# Mutating a minibinder against a prophage protein

The surface this binder covers on its target, a prophage protein, takes in helical residues, neighbouring strands and the end of the chain. It mixes oily and aromatic side chains with charged and polar ones.

The target sequence: MKDLTLKFHDKLQFKAFLSSLGWAEDEDLQNKLLVDEIGFTYTETGVTEEGEPVCIRNDGYFVNIRILDDLFDVSVFSDYVVELETPLREWS

The starting minibinder, 88 residues long: MEYLSEKEIEELIKKNKGKSFKPNESFTLKAEASEKMREKVREYFKGNHYVLYVKNGILYIIIVQNPGVTQEKALEIALKHGLPLIKQ

The two are predicted to dock like this:
């Protein structure tokens, strides 16, 4: 069992990656590969006079992956794998 | 903060009983965020696959469904142990 953090440019790149794996047509793949789609993250930079937060969108569309099959070839993720000093979300 | 009663959890279990689910379909449970609550969740949900996330004092327990881990089973664990779940 292995946990990976993936970084894409946007949702379209993530969906293209899933399509390249044949995700939608492969129920066995869907059962072996657990997906936590985090998406974009934001940094609050201020507050308006009305009390509404002002945010900047951070670079990166993040996805956490848990691979249940120890024999799964993880090299397919290699272009997108990142190591964060502070994980955004963690599998348990 | 408003919590689900035992009766409400039982009704949710009945509502979801026997439902088919898509692989990798997720659902979320909410609890008050604390280190004690994190420890309870880890103990009670041992052997399941879930993601923990804290925002604004709320612990989000994101359970990714697969064969063997369902919303029905997660709710049954919460009911069995009396885990205080926040209303949706």
């Amino acid at each position: 069992m292995k946990d990976l953090t993936l970084k894409f440019h946007d949702k379209l790149q993530f969906k293209a990656f899933l399509s390249s794996l044949g995700w939608a047509e492969d129920e066995d793949l869907q059962n072996k590969l657990l997906v936590d789609e985090i998406g974009f993250t934001y940094t609050e930079t201020g507050v308006t006079e009305e009390g509404e937060p002002v945010c900047i969108r951070n670079d990166g569309y993040f996805v956490n992956i848990r691979i249940l099959d120890d024999l799964f070839d993880v090299s397919v993720f290699s272009d997108y794998v990142v190591e964060l000093e502070t994980p955004l979300r963690e599998w348990s | 903060m408003e919590y689900l009663s035992e009766k409400e959890i039982e009704e949710l279990i009945k509502k979801n009983k026997g439902k088919s689910f898509k692989p990798n379909e997720s659902f979320t449970l909410k609890a008050e965020a604390s280190e004690k609550m994190r420890e309870k969740v880890r103990e009670y949900f041992k052997g399941n696959h879930y993601v923990l996330y804290v925002k604004n004092g709320i612990l989000y327990i994101i359970i990714v469904q697969n064969p063997g881990v369902t919303q029905e089973k997660a709710l049954e664990i919460a009911l069995k142990h009396g885990l205080p779940l926040i209303k949706q």

Every structure and outcome described here comes from computational prediction, and none has been measured. Each variant is made from, and compared with, the current lead, the best design up to that point. Target residues are marked as such; all others belong to the binder.

## His49→Gln and Ile62→Gln

What do glutamines do in place of His49, on the second strand, and Ile62, on the third? The variant ranks worse. It trades a ring and an oily side chain for flexible amides, but neither it nor the start docks reliably, so contacts cannot explain the result.

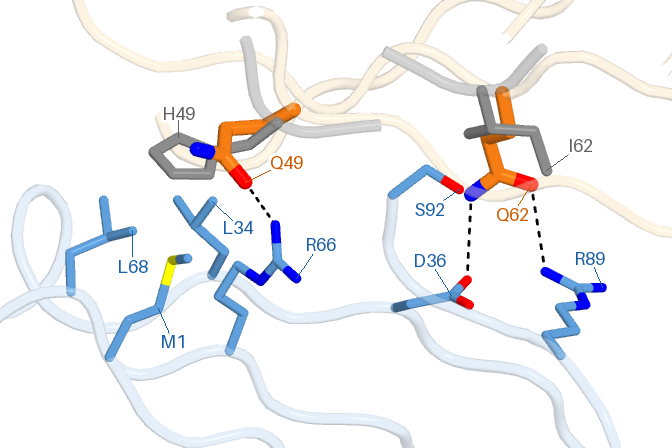
His49→Gln and Ile62→Gln near target Leu34, Asp36, Arg66 and Arg89, with old side chains gray, new ones orange and target residues blue. Only one of the repeated predictions is pictured each time, with dashes for its possible hydrogen bonds; the text follows the consensus of the predictions, so the two can differ.

## Tyr50→Arg and Ile62→Tyr

How does arginine at strand position 50 fare alongside tyrosine at 62? This pair is expected to give a weaker binder. One site gains a positive charge and the other a bulky ring, but the binder's placement remains too uncertain to say what either touches.

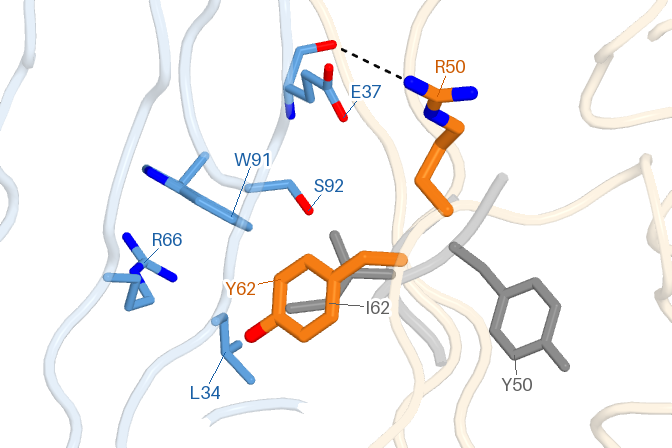
Tyr50→Arg and Ile62→Tyr near target Leu34, Glu37 and Trp91, with the old binder laid onto the new pose.

## Leu52→Asp and Pro67→Thr

What if strand residue Leu52 becomes aspartate and loop residue Pro67 becomes threonine? The design ranks better and becomes the current lead.

A defined pose now appears. The backbone of Asp52 hydrogen-bonds to that of target Glu90, as neighbouring strands do in a sheet, while Thr67 grazes target Leu34. Leucine has the same backbone groups, so this bond alone does not explain a preference for aspartate, and either mutation could be responsible.

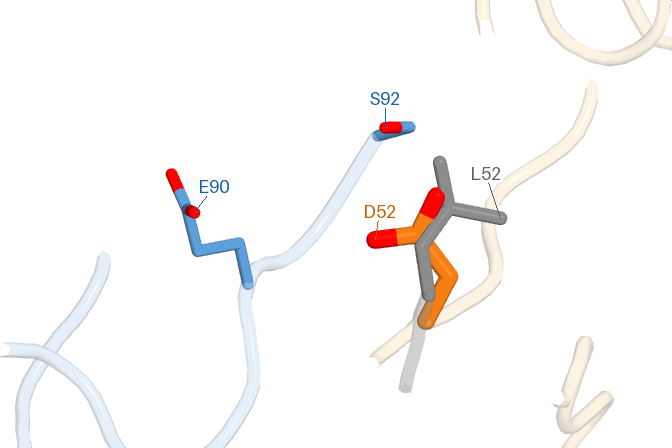
Leu52→Asp beside target Glu90 and Ser92.

## Val51→Thr and Gln65→Ala

Does threonine at strand position 51 go well with alanine at loop position 65? The combination ranks far worse. In the current lead, Val51 rests against target Asp36, Arg89, Glu90 and Trp91, while Gln65 has no consistent partner. The variant loses its defined pose, and the effect of adding a hydroxyl at 51 cannot be separated from that of shortening residue 65.

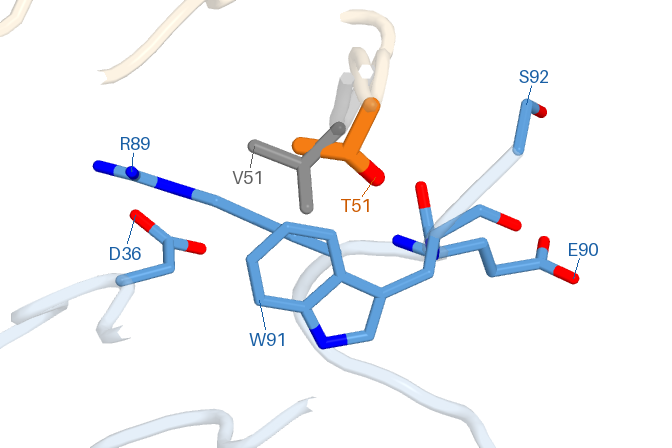
Val51→Thr laid onto the earlier design's pose, among target Asp36, Arg89, Glu90 and Trp91.

## Asn48→Ile and Asn66→Gln

What comes of changing two loop asparagines, 48 to isoleucine and 66 to glutamine? The result is expected to be a far stronger binder, and both mutations are carried forward.

Residue 48 only brushes target Ser92, before and after. Asn66 skims target Gln30, Asn31 and Leu34, whereas the longer Gln66 settles against that leucine. Elsewhere, Pro23 meets target Ala24, and hydrogen bonds form from Asn24 to target Glu37 and from Thr67 to target Asn31. The pair may seat the whole binder more snugly.

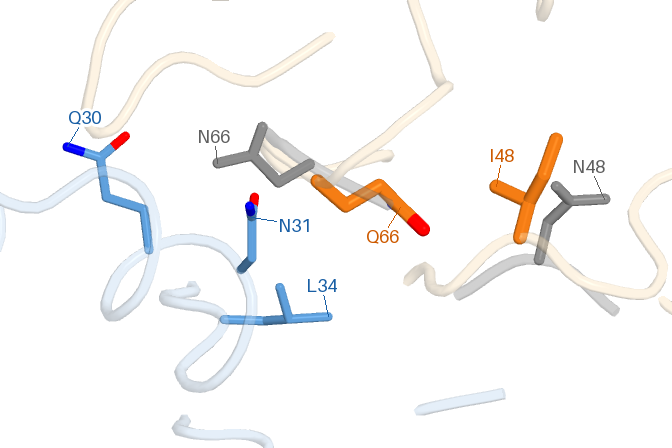
Asn66→Gln and Asn48→Ile, with target Gln30, Asn31 and Leu34.

## Arg42→Asn and Ile62→Gln

How about asparagine for Arg42, in the second helix, with glutamine for Ile62? This variant ranks far worse. The binder adopts a different pose: residue 42 loses its faint contact with target Ser92, and residue 62 leaves target Arg89 for target Trp23. Isoleucine may suit the hydrocarbon stretch of that arginine better than a polar amide does.

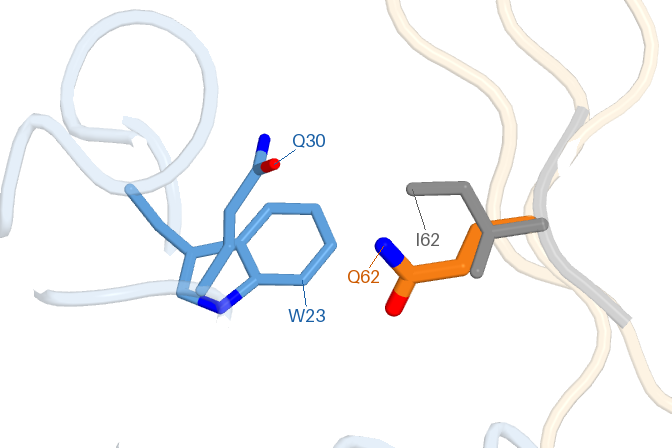
Ile62→Gln near target Trp23 and Gln30, with the old binder laid onto the new pose.

## Pro23→Ser, Ile48→Met and Val51→Asp

What happens with serine at 23 and methionine at 48, both in loops, plus aspartate at 51? A far weaker binder is expected. No dependable pose remains to show Pro23's former contact with target Ala24 or the packing around residue 51. Aspartate there would bring a negative charge close to target Asp36, a plausible problem, though the other mutations may contribute.

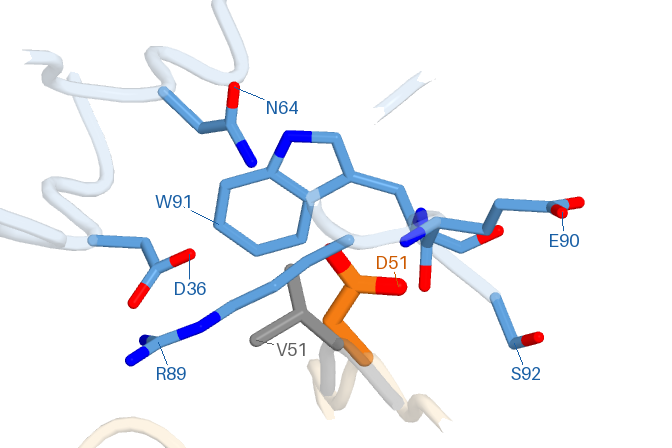
Val51→Asp laid onto the earlier design's pose, near target Asp36, Arg89, Glu90 and Trp91.

## Asp52→Asn and Tyr53→Trp

Can the second strand take asparagine at 52 and tryptophan at 53? Together they rank far worse.

Asn52 keeps the backbone pairing with target Glu90 and adds hydrogen bonds to that residue's backbone and to target Ser92. Trp53 lies against target Arg89, as tyrosine does, and Gln66 gains contacts too. However, Pro23 parts from target Ala24, Asn24 from target Glu37, and Val51 from target Glu90. The new contacts seem to come at the expense of the wider fit.

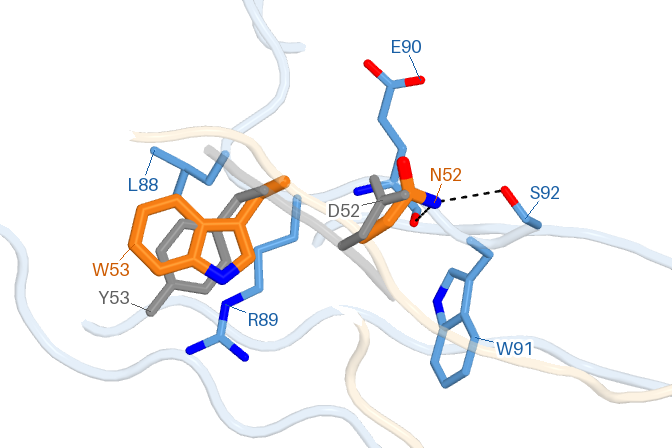
Asp52→Asn and Tyr53→Trp along target residues Leu88 to Ser92.

## Pro23→Met, Val51→Met and Thr67→Asn

Where do methionines at 23 and 51, with asparagine at 67, leave the design? It ranks worse than the current lead. Met23 reaches target Trp23 and Gln30 as well as target Ala24, and Met51 adds target Asn64 to valine's partners. Asn67 touches target Asn31 but lacks threonine's hydrogen bond. The broader packing brings no net benefit, and the contacts single out no cause.

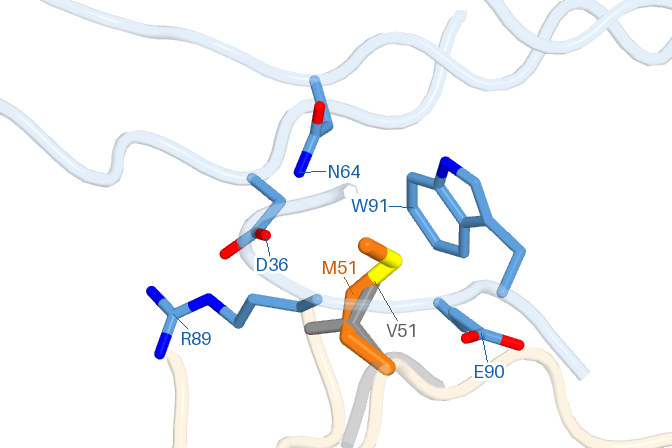
Val51→Met among target Asp36, Asn64, Arg89, Glu90 and Trp91.

## Arg42→Gln and Tyr50→His

What is the effect of glutamine at helix position 42 and histidine at strand position 50? The variant is expected to be a much weaker binder. Gln42 still grazes target Ser92, His50 retains tyrosine's backbone bond and packing with that serine, and Pro23 gains contact with target Gln30. These small differences do not account for so large a drop.

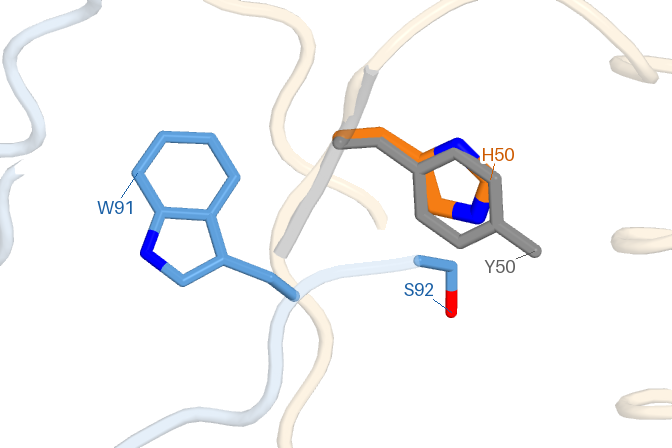
Tyr50→His beside target Trp91 and Ser92.

## Asn24→Met and Ile62→Lys

How do methionine at loop position 24 and lysine at 62 compare with the current lead? They rank far worse.

Met24 keeps target Trp23 as a neighbour and spreads onto target Phe14 and Val35, but only packs against target Glu37, where asparagine makes a hydrogen bond. Lys62 forms a salt bridge with target Asp36 and bonds to the backbone of target Glu37, yet sits near the positive target Arg89. That repulsion, along with Pro23 leaving target Ala24, may outweigh the gains.

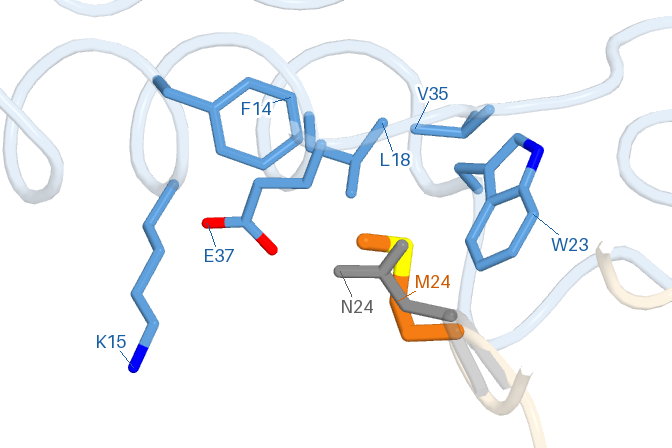
Asn24→Met near target Phe14, Trp23, Val35 and Glu37.

## Asn24→Arg, Arg42→Leu and Tyr53→Trp

What about arginine at 24, leucine at 42 and tryptophan at 53? The expectation is a far weaker binder. The current lead has Asn24 against target Trp23 and Glu37, and Tyr53 against target Arg89, but the variant cannot be placed reliably. Both variants carrying Trp53 fall sharply, which casts suspicion on the larger ring without isolating it.

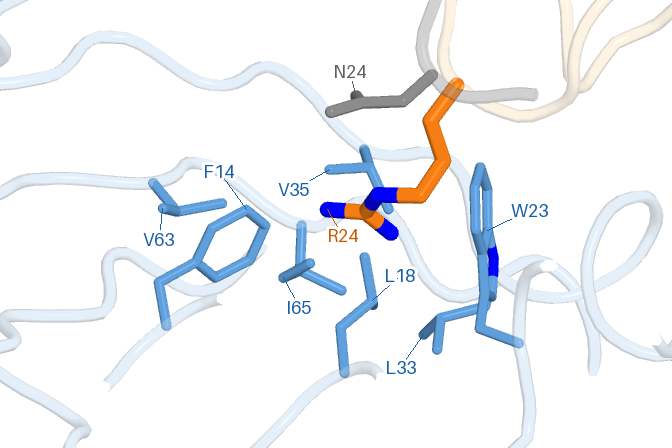
Asn24→Arg laid onto the earlier design's pose, near target Phe14, Leu18, Trp23 and Val35.

## Ile48→Met and Tyr50→Glu

Does methionine at 48 with glutamate at 50 change the ranking? Yes, the design ranks far worse. Both original residues lie by target Ser92, Ile48 loosely and Tyr50 through packing and a backbone bond. The variant has no settled pose. Glutamate lacks the ring and generally favors strands less than tyrosine, which might undermine the pairing.

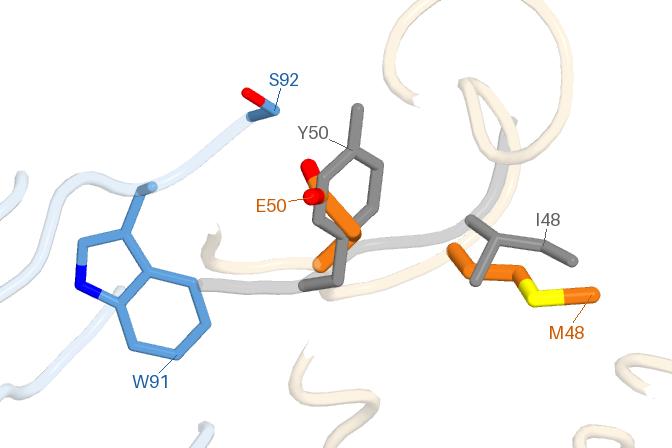
Tyr50→Glu and Ile48→Met laid onto the earlier design's pose, beside target Trp91 and Ser92.

## Val51→Leu and Tyr53→Phe

What follows from leucine at 51 and phenylalanine at 53, both on the second strand? The variant ranks about the same, and the current lead stays. Leu51 keeps valine's partners and also reaches target Asn64. Phe53 still leans on target Arg89, suggesting that the ring matters more there than tyrosine's hydroxyl.

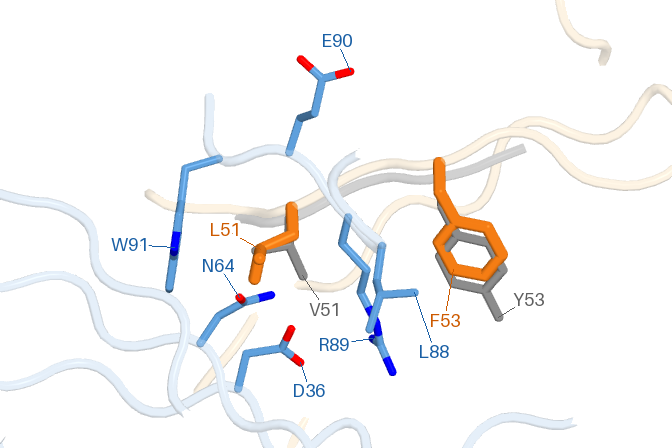
Val51→Leu and Tyr53→Phe with target Asp36, Asn64, Arg89 and Trp91.

## His49→Tyr and Tyr50→Trp

How does the same strand respond to tyrosine at 49 and tryptophan at 50? This design is expected to be a much weaker binder. His49 normally nestles among target Leu34, Arg66 and Leu68 and hydrogen-bonds to the arginine, while Tyr50 pairs with target Ser92. The larger rings may not fit, though without a trustworthy pose that remains a guess.

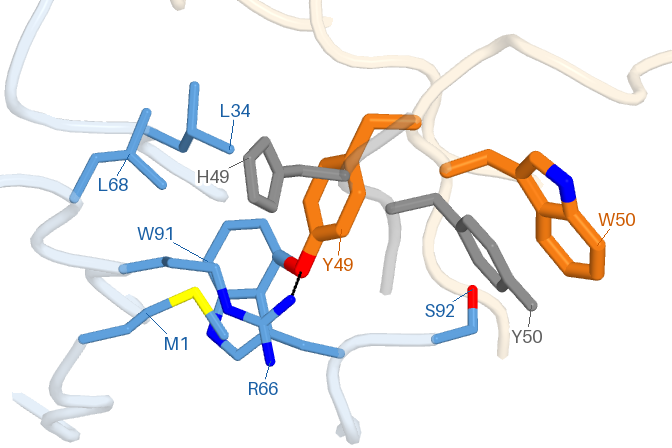
His49→Tyr and Tyr50→Trp with target Leu34, Arg66, Leu68 and Ser92.

## Asn24→Leu and His49→Ile

What if two polar residues turn oily, with leucine at 24 and isoleucine at 49? The result ranks far worse.

Leu24 contacts target Leu18, Trp23 and Val35, and Ile49 contacts target Leu34, Leu68 and Trp91, but the hydrogen bonds to target Glu37 and Arg66 disappear. Although Ile48 and Tyr50 gain backbone bonding to target Ser92, Gln65 and Thr67 lose their bonds to target Gln30 and Asn31, and Pro23 leaves target Ala24. The new contacts apparently do not repay these losses.

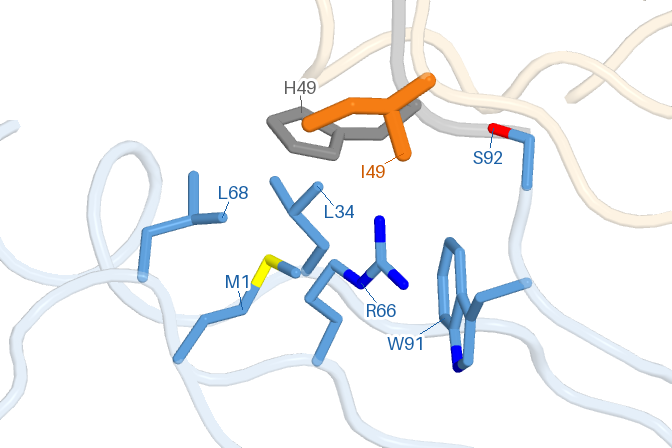
His49→Ile among target Leu34, Arg66, Leu68 and Trp91.

## Asn24→Gly, Val51→Thr and Thr67→Pro

How does the binder fare with glycine at 24, threonine at 51 and proline back at 67? It ranks better, and this variant becomes the current lead.

Thr51, similar in shape to valine, keeps the same packing and adds a hydrogen bond to target Asp36. Gly24 gives up the bond to target Glu37 and only skims target Trp23. Pro67 rests on target Asn31 without a hydrogen bond, and Pro23 gains target Gln30.

The new bond is an appealing explanation, but Thr51 ranks far worse when paired with Ala65 in an earlier lead, so it cannot take the credit alone.

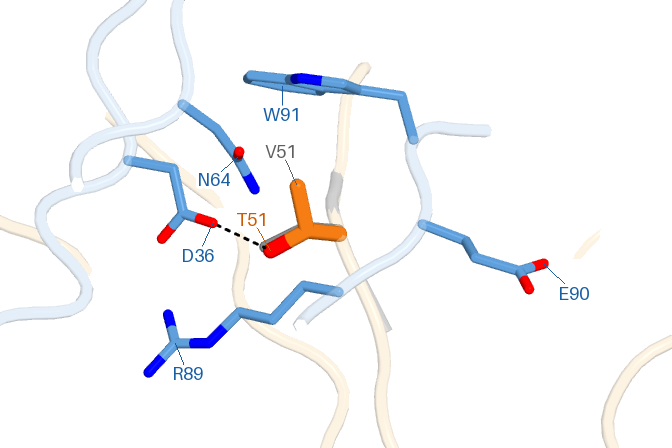
Val51→Thr among target Asp36, Asn64, Arg89, Glu90 and Trp91.

## Tyr50→Leu and Tyr53→Ile

What do leucine at 50 and isoleucine at 53 do in place of the strand's tyrosines? They are expected to make a far weaker binder.

Leu50 keeps the backbone bond to target Ser92 but loses the packing, and Ile53 only grazes target Leu88 and Arg89. Arg42 now rests on target Ser92, while Thr51 loses target Arg89 and Val64 loses target Leu34. Flat rings seem to support this interface better than branched chains.

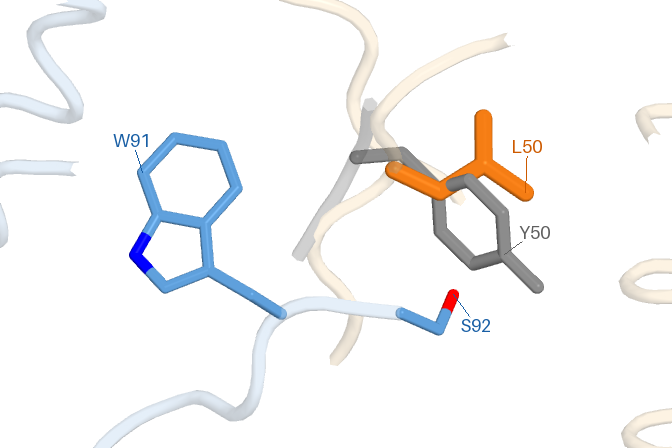
Tyr50→Leu beside target Trp91 and Ser92.

## Pro23→Leu and Ile48→Val

Do leucine at loop position 23 and valine at 48 make a difference? The ranking is essentially unchanged, so neither is kept. Leu23 adds target Trp23 to proline's contacts with target Ala24 and Gln30, and Val48 brushes target Ser92 as isoleucine does. Both sites appear to tolerate these nonpolar swaps.

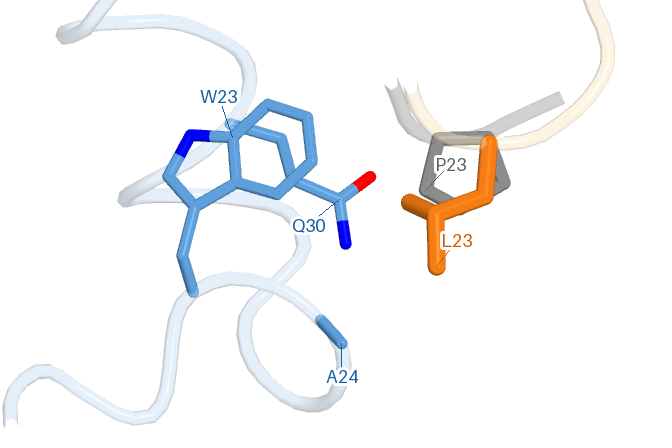
Pro23→Leu beside target Trp23, Ala24 and Gln30.

## What this target wants from a binder

The best design overall is the lead produced by Asn24→Gly, Val51→Thr and Thr67→Pro. It also carries Asn48→Ile, Leu52→Asp and Asn66→Gln, ranks far better than the start, and has a confidently predicted interface.

Its sequence: MEYLSEKEIEELIKKNKGKSFKPGESFTLKAEASEKMREKVREYFKGIHYTDYVKNGILYIIIVQQPGVTQEKALEIALKHGLPLIKQ

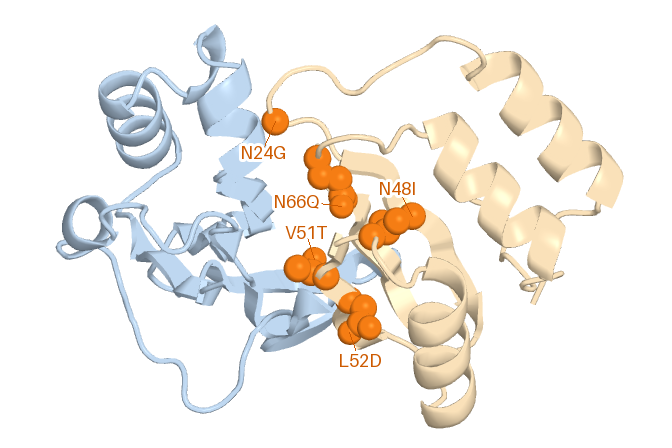
The final complex, with the target pale blue, the binder pale orange and side chains that differ from the start as orange spheres.

The predictions favor a binder strand paired with the end of the target chain, through backbone bonds from Tyr50 to target Ser92 and from Asp52 to target Glu90, despite the like charges of that last pair. Along this strand they favor histidine at 49, which both packs and hydrogen-bonds with target Arg66, and tyrosine at 50. Position 51 suits a modest, uncharged side chain, with threonine able to bond to target Asp36. Target Arg89 is best met by tyrosine or phenylalanine at 53 and isoleucine at 62.

Around that core, Val64 covers target Leu34, Val35, Asp36 and Trp91. Gln65 bonds to target Gln30, Gln66 and Pro67 rest on target Leu34 and Asn31, and proline or leucine at 23 covers target Ala24 and Gln30.

The predictions disfavor variants with charge at 50, 51 or 62, tryptophan at 50 or 53, branched chains in place of both tyrosines, or replacements for Arg42, His49 or Ile62. Because the mutations come in groups, these preferences are inferences. Several variants add contacts and still rank worse, so each local gain needs weighing against the fit of the whole interface.